User: What surface does this nanobody cover on its target, an archaeal [5-(aminomethyl)furan-3-yl]methyl phosphate kinase?

Target: MFVVKFGGSLIDCARDVVSDLADYADRSKQCILLVPGGGIFADMVRNVDARMHLSSDASHWMALLAMEQYGLLLCDGTGASSVRGKPDGNGVFVLLPYHLFCMEDRMEQHSWDVTGDTIAAWIANKYKYNFIKATDVQGIYIKEDVVEEICASKLSGLDTCVDRALPGFLLTNGLTCRVVCGLRAEPIITAIEQDRGGTLIKNC

Starting nanobody: QVQLVESGGALVQPGGSLRLSCAASGFSYRPGLMRWYRQAPGKEREWVAGMYTSPGQTSYEDSVKGRFTISRDDARNTVYLQMNSLKPEDTAVYYCNVVGDDEYWGQGTQVTVSS

Predicted starting complex, target first:
Amino acid sequence: MFVVKFGGSLIDCARDVVSDLADYADRSKQCILLVPGGGIFADMVRNVDARMHLSSDASHWMALLAMEQYGLLLCDGTGASSVRGKPDGNGVFVLLPYHLFCMEDRMEQHSWDVTGDTIAAWIANKYKYNFIKATDVQGIYIKEDVVEEICASKLSGLDTCVDRALPGFLLTNGLTCRVVCGLRAEPIITAIEQDRGGTLIKNC
Amino acid sequence: QVQLVESGGALVQPGGSLRLSCAASGFSYRPGLMRWYRQAPGKEREWVAGMYTSPGQTSYEDSVKGRFTISRDDARNTVYLQMNSLKPEDTAVYYCNVVGDDEYWGQGTQVTVSS
């Protein structure tokens, strides 16, 4: 069972990649739960916040709705199905998180630092699923190089392709995250089948 | 085909400023990481600055932090390096680097800082 945070920056290739994942999940009898990023939809919320100075609570709920907009795009013509909770059966499922968080939000902080990465990690922890982040780079670059592994404690305070709240959440909850390229389905499939590729964020 | 074309390199006095540009073309998606490197005469190429597309975070080599700023203009598919308070040790060929489905390099632009 896998949670894949599907980055909003992947929008230009997203439906092709999700279609390939759906074909893979059918052939392999896998259950893949995509947690959508916010992408350009969350960028609009940020623009409104900058102009109108939204409360942290309003920004949080509007960001969850932005994730649902991107999630519906991921379902459109791809063979993925939307869900509002834990999926049942095999295939690619896209979580629409708004209602889940209305009923069960246990997050201590509603801020822009708590974003799609942390929401996806919370879902993976809740469901006891393995956690993958699909993004627009091959893994985490420290200066010049992709690192194969990194302790979450070393990642805290660094400016990378993961949200700043993620390392702390992983440490607190004893979780790991594998960061892979999501510009094609293959790195995601390799992470699922072989537990390899990209960068492994360890809970150390 | 992907192409990266740097411009803006010049001769400048110490303490001066320059803005380098890197025009990117041939991408069918938004690349995830934009970087600047430099290579001084007789030295190995070194990383200078990087910018992730998502979540938009930037990082800098210690010797340029506070003086150099990386930025992008999505409408023009262009990456910039604003260089302020230039020093003679900043003299180098500056290279644009972009990471997407593969890694791509520009041809370089010469920056010379001389008293």
């Amino acid at each position: 069972m896998f949670v894949v945070k599907f980055g909003g920056s992947l929008i230009d290739c997203a439906r092709d990649v999700v279609s390939d994942l759906a074909d893979y999940a059918d052939r392999s009898k896998q259950c893949i739960l995509l947690v959508p990023g916010g992408g350009i939809f969350a960028d609009m919320v940020r623009n409104v916040d900058a102009r109108m100075h939204l409360s942290s609570d309003a920004s949080h709920w509007m960001a969850l709705l932005a994730m649902e907009q991107y999630g519906l795009l991921l379902c459109d013509g791809t063979g993925a199905s939307s869900v509002r909770g834990k999926p049942d059966g095999n295939g690619v499922f896209v979580l629409l998180p708004y209602h889940l968080f209305c009923m069960e939000d246990r997050m201590e902080q509603h801020s822009w630092d708590v974003t799609g990465d942390t929401i996806a990690a919370w879902i993976a922890n809740k469901y006891k699923y393995n956690f993958i982040k699909a993004t627009d780079v091959q893994g985490i670059y420290i200066k010049e190089d992709v690192v194969e592994e990194i302790c979450a404690s070393k990642l805290s305070g660094l400016d990378t392709c993961v949200d700043r709240a993620l390392p702390g959440f992983l440490l607190t909850n004893g979780l790991t995250c594998r960061v892979v390229c999501g510009l094609r389905a293959e790195p995601i499939i390799t992470a699922i089948e072989q537990d390899r590729g990209g960068t492994l964020i360890k809970n150390c | 085909q992907v192409q990266l074309v740097e411009s803006g390199g010049a001769l400048v006095q110490p303490g001066g400023s320059l803005r380098l540009s890197c025009a990117a073309s041939g991408f069918s998606y938004r690349p995830g990481l934009m970087r600047w490197y430099r290579q001084a005469p007789g030295k190995e190429r070194e990383w200078v600055a990087g910018m992730y597309t998502s979540p938009g975070q930037t990082s800098y080599e210690d010797s340029v932090k506070g003086r150099f700023t990386i930025s992008r203009d999505d409408a023009r598919n262009t990456v910039y390096l604003q260089m302020n308070s230039l020093k003679p040790e900043d003299t180098a060929v500056y290279y644009c680097n972009v990471v997407g489905d593969d890694e791509y390099w520009g041809q370089g632009t010469q920056v010379t800082v001389s008293s």

Model: It covers mostly loops, around target residues Q138 to E144, D159 to R164, and L183. Numbering is sequential along each chain, with no antibody scheme. Every structure and binding effect here is computed, not measured.

User: In the binder's CDR1, R35 hydrogen-bonds to the backbone of target E144. What does R35T do?

Model: Predicted affinity decreases sharply, and no reliable pose emerges. Threonine is probably too short to reach that backbone, and it removes a positive charge near the glutamate.

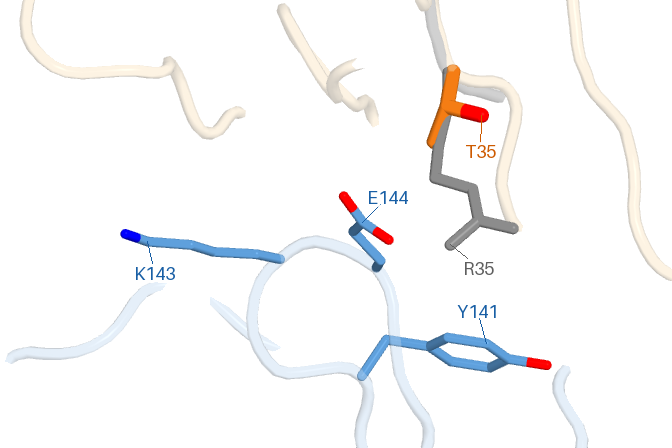
R35T laid onto the parent's pose near target Y141, K143 and E144, with the old side chain gray, the new one orange and target residues blue. In every panel, a dashed line is a polar contact in that particular model; only those that persist from model to model count as bonds in the text.

User: And G32H+T53N? Binder G32 grazes target D136 and V137, while T53 in CDR2 grazes D136.

Model: This design scores far below the parent sequence and has no trustworthy placement. Histidine may crowd the space around glycine, but the two swaps cannot be separated here.

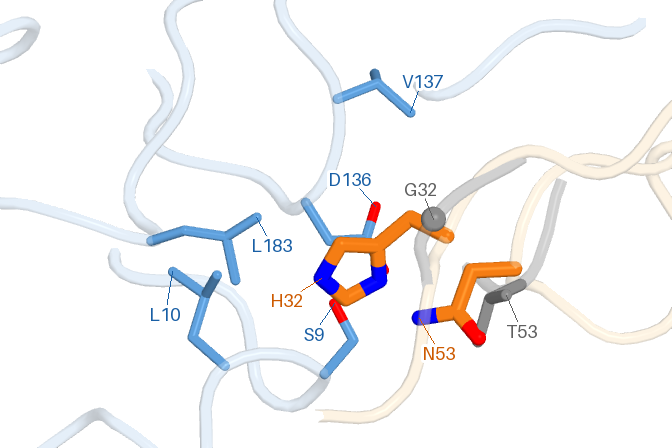
G32H+T53N laid onto the parent's pose near target D136 and V137.

User: Binder S54, also in CDR2, lightly touches target S9, D136 and C161. How does S54F fare?

Model: By the model, it is much less likely to bind, and its pose is uncertain. A large hydrophobic ring may not fit this partly polar spot.

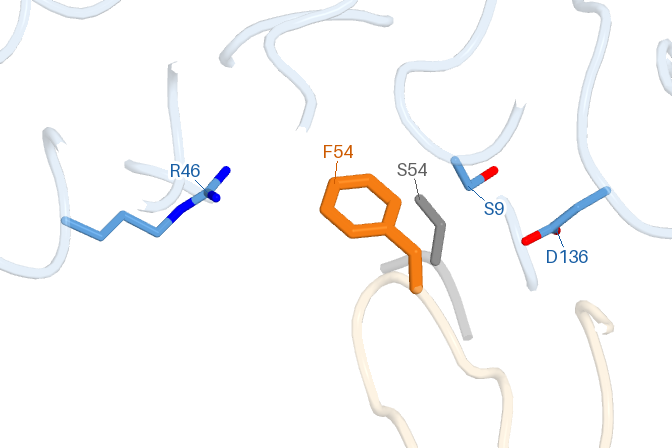
S54F near target S9, R46 and D136.

User: Its neighbor P55 rests against target C161. What about P55N?

Model: Predicted affinity increases, so this becomes the parent sequence. N55 hydrogen-bonds to the backbone of target T160. The gain plausibly comes from an amide side chain satisfying an exposed backbone group, which proline's ring cannot do.

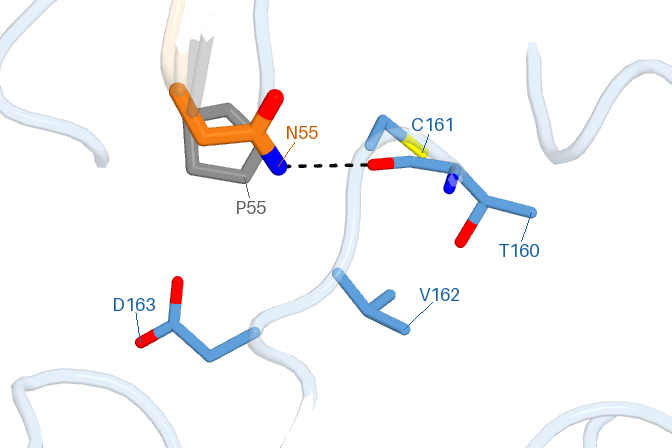
P55N near target T160, C161 and V162.

User: What happens with G32K alone, at the glycine skimming target D136 and V137?

Model: The swap is computed to be strongly unfavorable, leaving no dependable pose. Although lysine could pair with an aspartate, this position seems to need glycine's small size or backbone freedom.

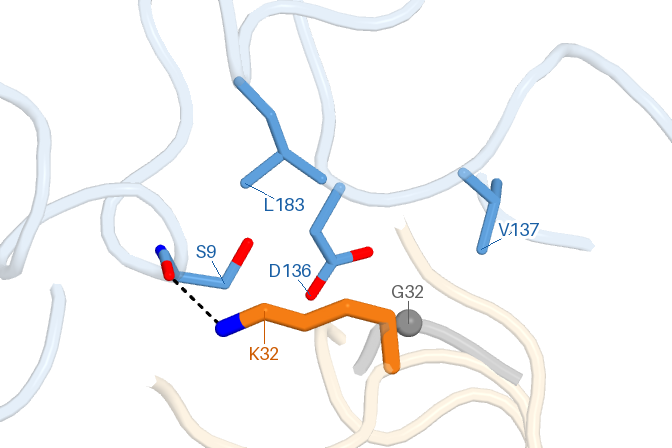
G32K near target D136, V137 and L183.

User: In CDR2, Y52 packs against target V137, T160 and C161 and hydrogen-bonds to the Y141 backbone. T58 brushes D159. What does Y52H+T58H give?

Model: It scores about level with the parent sequence, which stays. H52 retains T160 and C161 but loses V137 and the hydrogen bond, while H58 still only brushes D159. A smaller aromatic ring may suffice at 52, unless the second swap masks a cost.

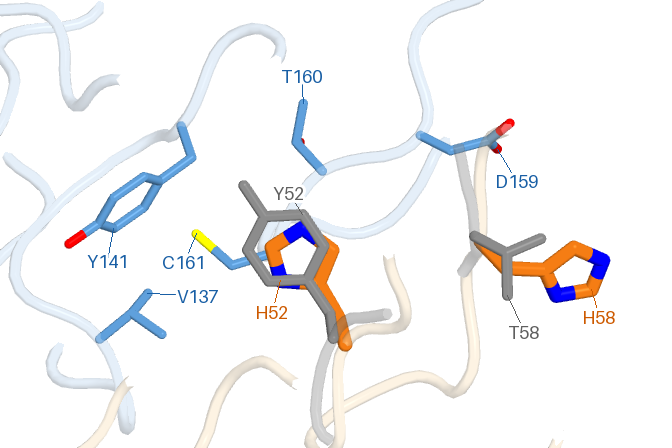
Y52H+T58H near target Y141, D159, T160 and C161.

User: In CDR3, G100 lightly touches target D136, Q138 and L183, and D101 forms a salt bridge with R184. How about G100S+D101L?

Model: The pair is computed to be favorable and is carried forward. The S100 backbone hydrogen-bonds to Q138, L101 packs against L183 and R184, and binder Y29 gains contact with target C13. Nonpolar packing may be worth more here than an exposed salt bridge, though either swap could contribute.

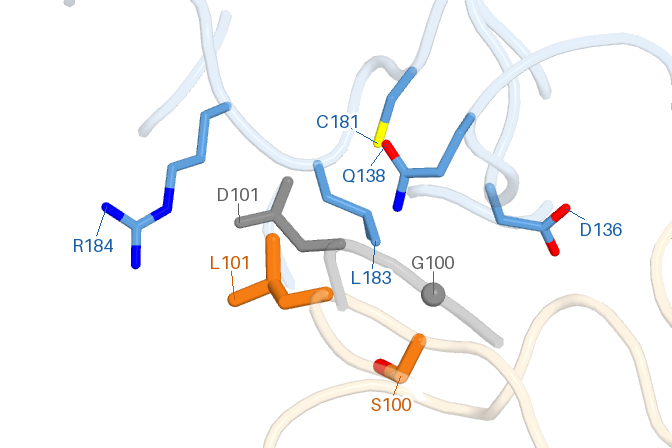
G100S+D101L near target Q138, L183 and R184.

User: Y29 in CDR1 now lies against target C13 and L183, and G32 still grazes D136 and V137. What about Y29E+G32Y?

Model: Predicted affinity decreases steeply, with no convincing pose. Glutamate seems ill suited to those nonpolar partners, but replacing G32 could explain the loss by itself, so Y29's importance remains uncertain.

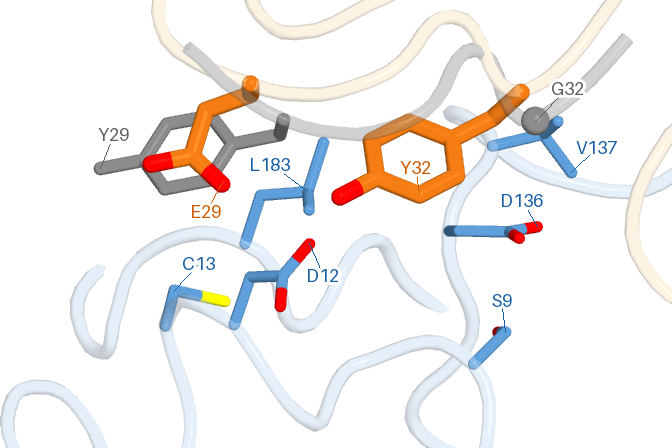
Y29E+G32Y near target C13, D136, V137 and L183.

User: Binder T53 just reaches target D136. Q57 in CDR2 packs against D159 and R164, and hydrogen-bonds to R164 and the backbones of T160 and V162. What does T53I+Q57G do?

Model: It scores above the parent sequence and replaces it. I53 has no lasting target contact, G57 only skims D159, and the binder's L101 backbone gains a hydrogen bond to Q138. With so much lost at 57, the contacts do not readily explain the gain, and neither swap can be credited alone.

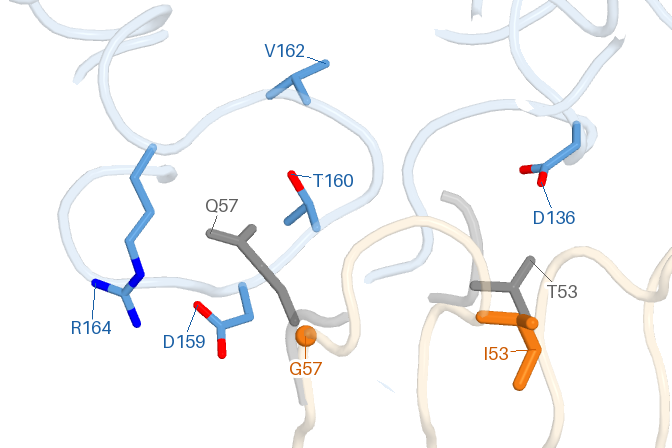
T53I+Q57G near target D136, D159, T160 and R164.

User: In CDR3, V99 packs against target Y141, and the S100 backbone bonds to Q138. And V99S+S100F?

Model: The design is less likely to bind, by the model. F100 keeps its backbone bond and adds contact with L183, but S99 hardly meets Y141, and binder L101 loses its bond to Q138. Weaker nonpolar packing at 99 or a loop displaced by phenylalanine could be responsible.

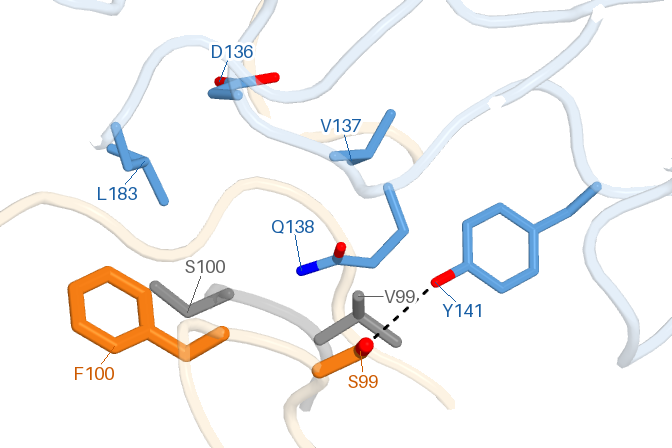
V99S+S100F near target Q138, Y141 and L183.

User: D102, further along CDR3, has no consistent target contact. What does D102Y change?

Model: Predicted affinity is essentially unchanged, and the swap is not kept. Y102 only grazes target R184, probably too little to matter.

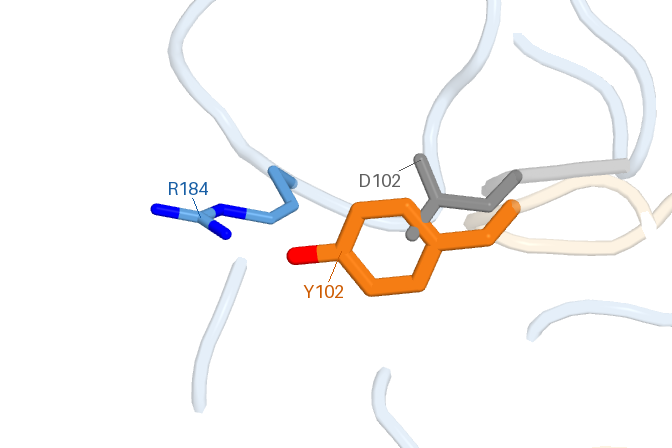
D102Y near target R184.

User: P31 in CDR1 brushes target D136, while Y52 contacts V137, T160, C161 and the Y141 backbone. How does P31R+Y52Q fare?

Model: It scores far below the parent sequence. R31 packs against D136 and L183, Q52 touches C161, and both Q52 and the binder's G32 backbone hydrogen-bond to D136. However, Y29 loses C13 and L183, and position 52 loses its other partners. The new polar contacts apparently cannot make up for lost packing, whichever swap is responsible.

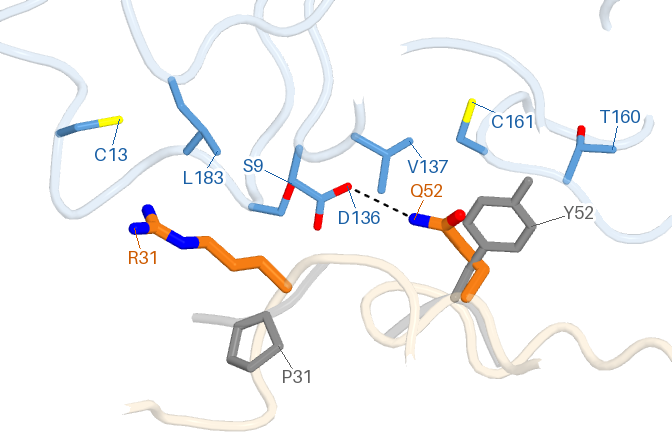
P31R+Y52Q near target C13, D136, C161 and L183.

User: What about D102N, at that aspartate with no steady partner?

Model: The swap is computed to be neutral, so D102 stays. N102 makes no steady contact either, suggesting that the charge here matters little.

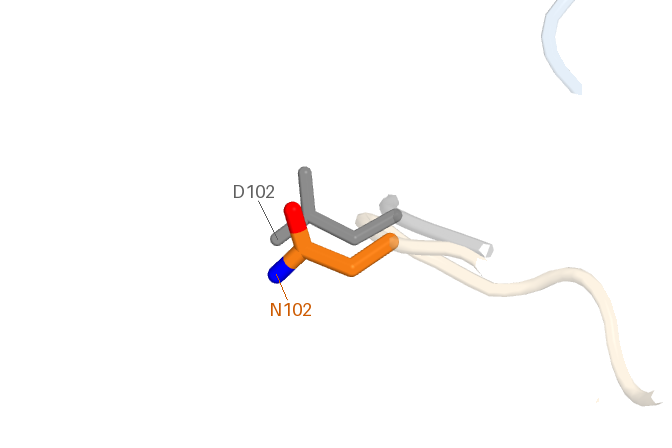
D102N, with no target residue close enough to draw.

User: Binder G57 only skims target D159. What does G57H do?

Model: It roughly ties with the parent sequence and is not adopted. H57 packs against D159, T160 and R164 and hydrogen-bonds to the T160 backbone. As with glutamine earlier, more contacts here bring no evident predicted benefit.

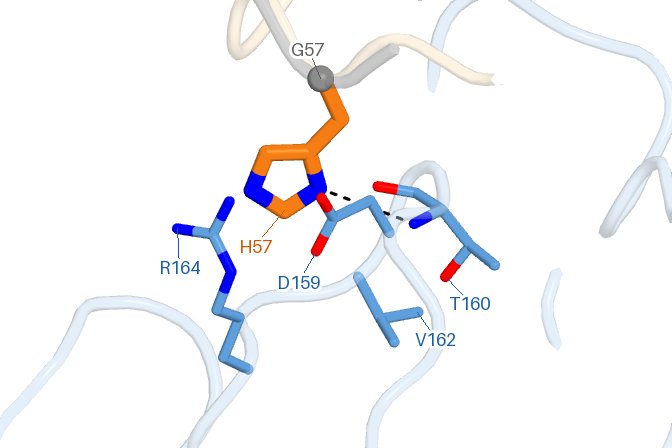
G57H near target D159, T160 and R164.

User: Binder L101 packs against target L183 and R184, and its backbone bonds to Q138. How about L101W?

Model: Predicted affinity increases, making this the parent sequence. W101 keeps those contacts and also reaches C181 and P187. Binder Y29 gains a hydrogen bond to R184, while Y52 loses V137. The broad indole ring probably covers more of this largely nonpolar patch than leucine can.

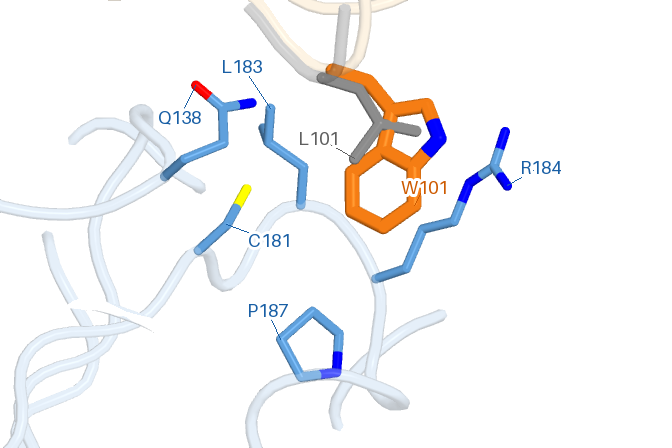
L101W near target C181, L183, R184 and P187.

User: Y52 still packs against target T160 and C161 and bonds to the Y141 backbone. And Y52K?

Model: The model finds it far less likely to bind and gives no reliable pose. A flexible, charged chain probably cannot replace a flat ring here. That fits the designs with histidine and glutamine at 52, though each carries a second swap.

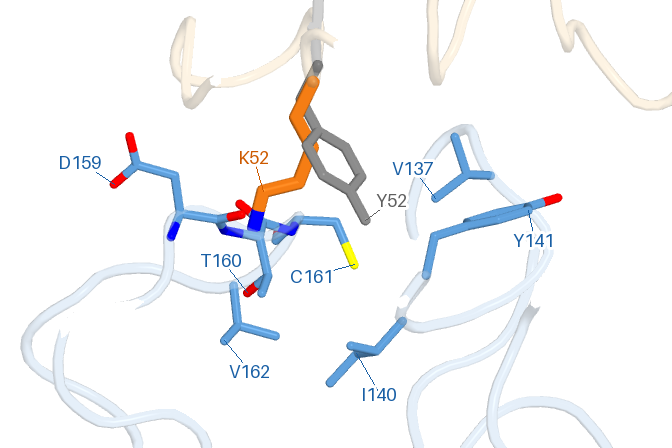
Y52K laid onto the parent's pose near target Y141, T160 and C161.

User: Binder S100 bonds to target Q138 through its backbone. What does S100N give?

Model: Predicted affinity holds about steady, and serine stays. N100 keeps that bond, though binder V99 loses its packing on Y141. A backbone bond needs no particular side chain, which may explain the tolerance.

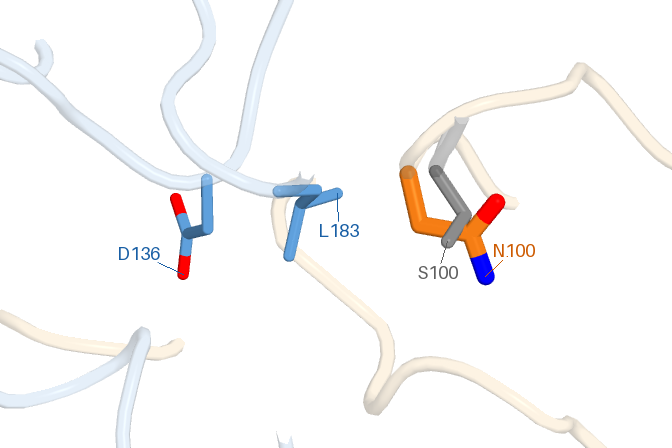
S100N near target D136 and L183.

User: S100 and W101 both bond to target Q138, and W101 covers C181, L183, R184 and P187. What about S100T+W101A?

Model: The pair is computed to be unfavorable and is dropped. Both backbone bonds survive, but A101 packs only against L183. Binder Y29 loses its bond to R184, while Y52 regains V137. Losing the indole is the likelier cause, although threonine's effect is not isolated.

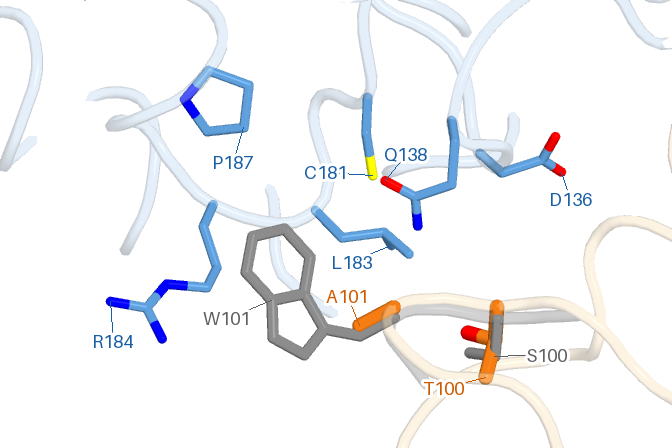
S100T+W101A near target Q138, C181, L183, R184 and P187.

User: Which design comes out best overall?

Model: The one carrying T53I+P55N+Q57G+G100S+D101W. It scores far above the starting nanobody, and its predicted interface is confident.

Final sequence: QVQLVESGGALVQPGGSLRLSCAASGFSYRPGLMRWYRQAPGKEREWVAGMYISNGGTSYEDSVKGRFTISRDDARNTVYLQMNSLKPEDTAVYYCNVVSWDEYWGQGTQVTVSS

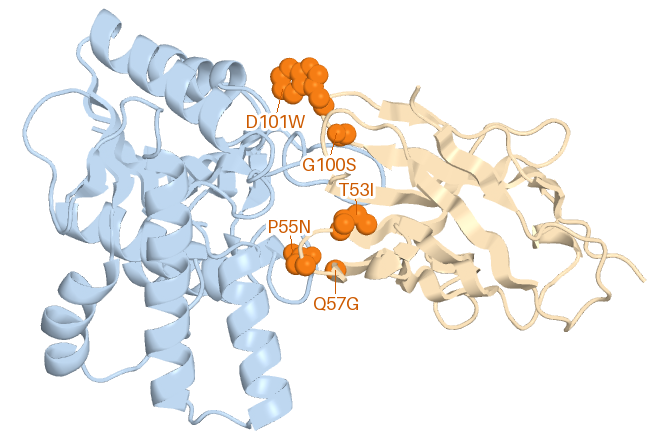
The final complex, with the target pale blue, the binder pale orange and side chains that differ from the start as orange spheres.

User: What does this target want from a binder?

Model: The predictions favor a large aromatic side chain at binder position 101, covering target C181, L183, R184 and P187, with the backbones of 100 and 101 bonding to Q138. In CDR2, they favor an aromatic ring at 52 against T160 and C161, and asparagine at 55 for the T160 backbone. They also favor keeping R35's long reach to the E144 backbone.

Binder Y29 packs against target C13 and L183, L33 and V99 against Y141, and framework Y37 and W47 around E144, but no design tests these individually. Positions 57 and 102 appear tolerant. The predictions argue against replacing G32 with a large residue, putting a bulky ring at 54, introducing lysine at 52, or shortening the side chain at 35.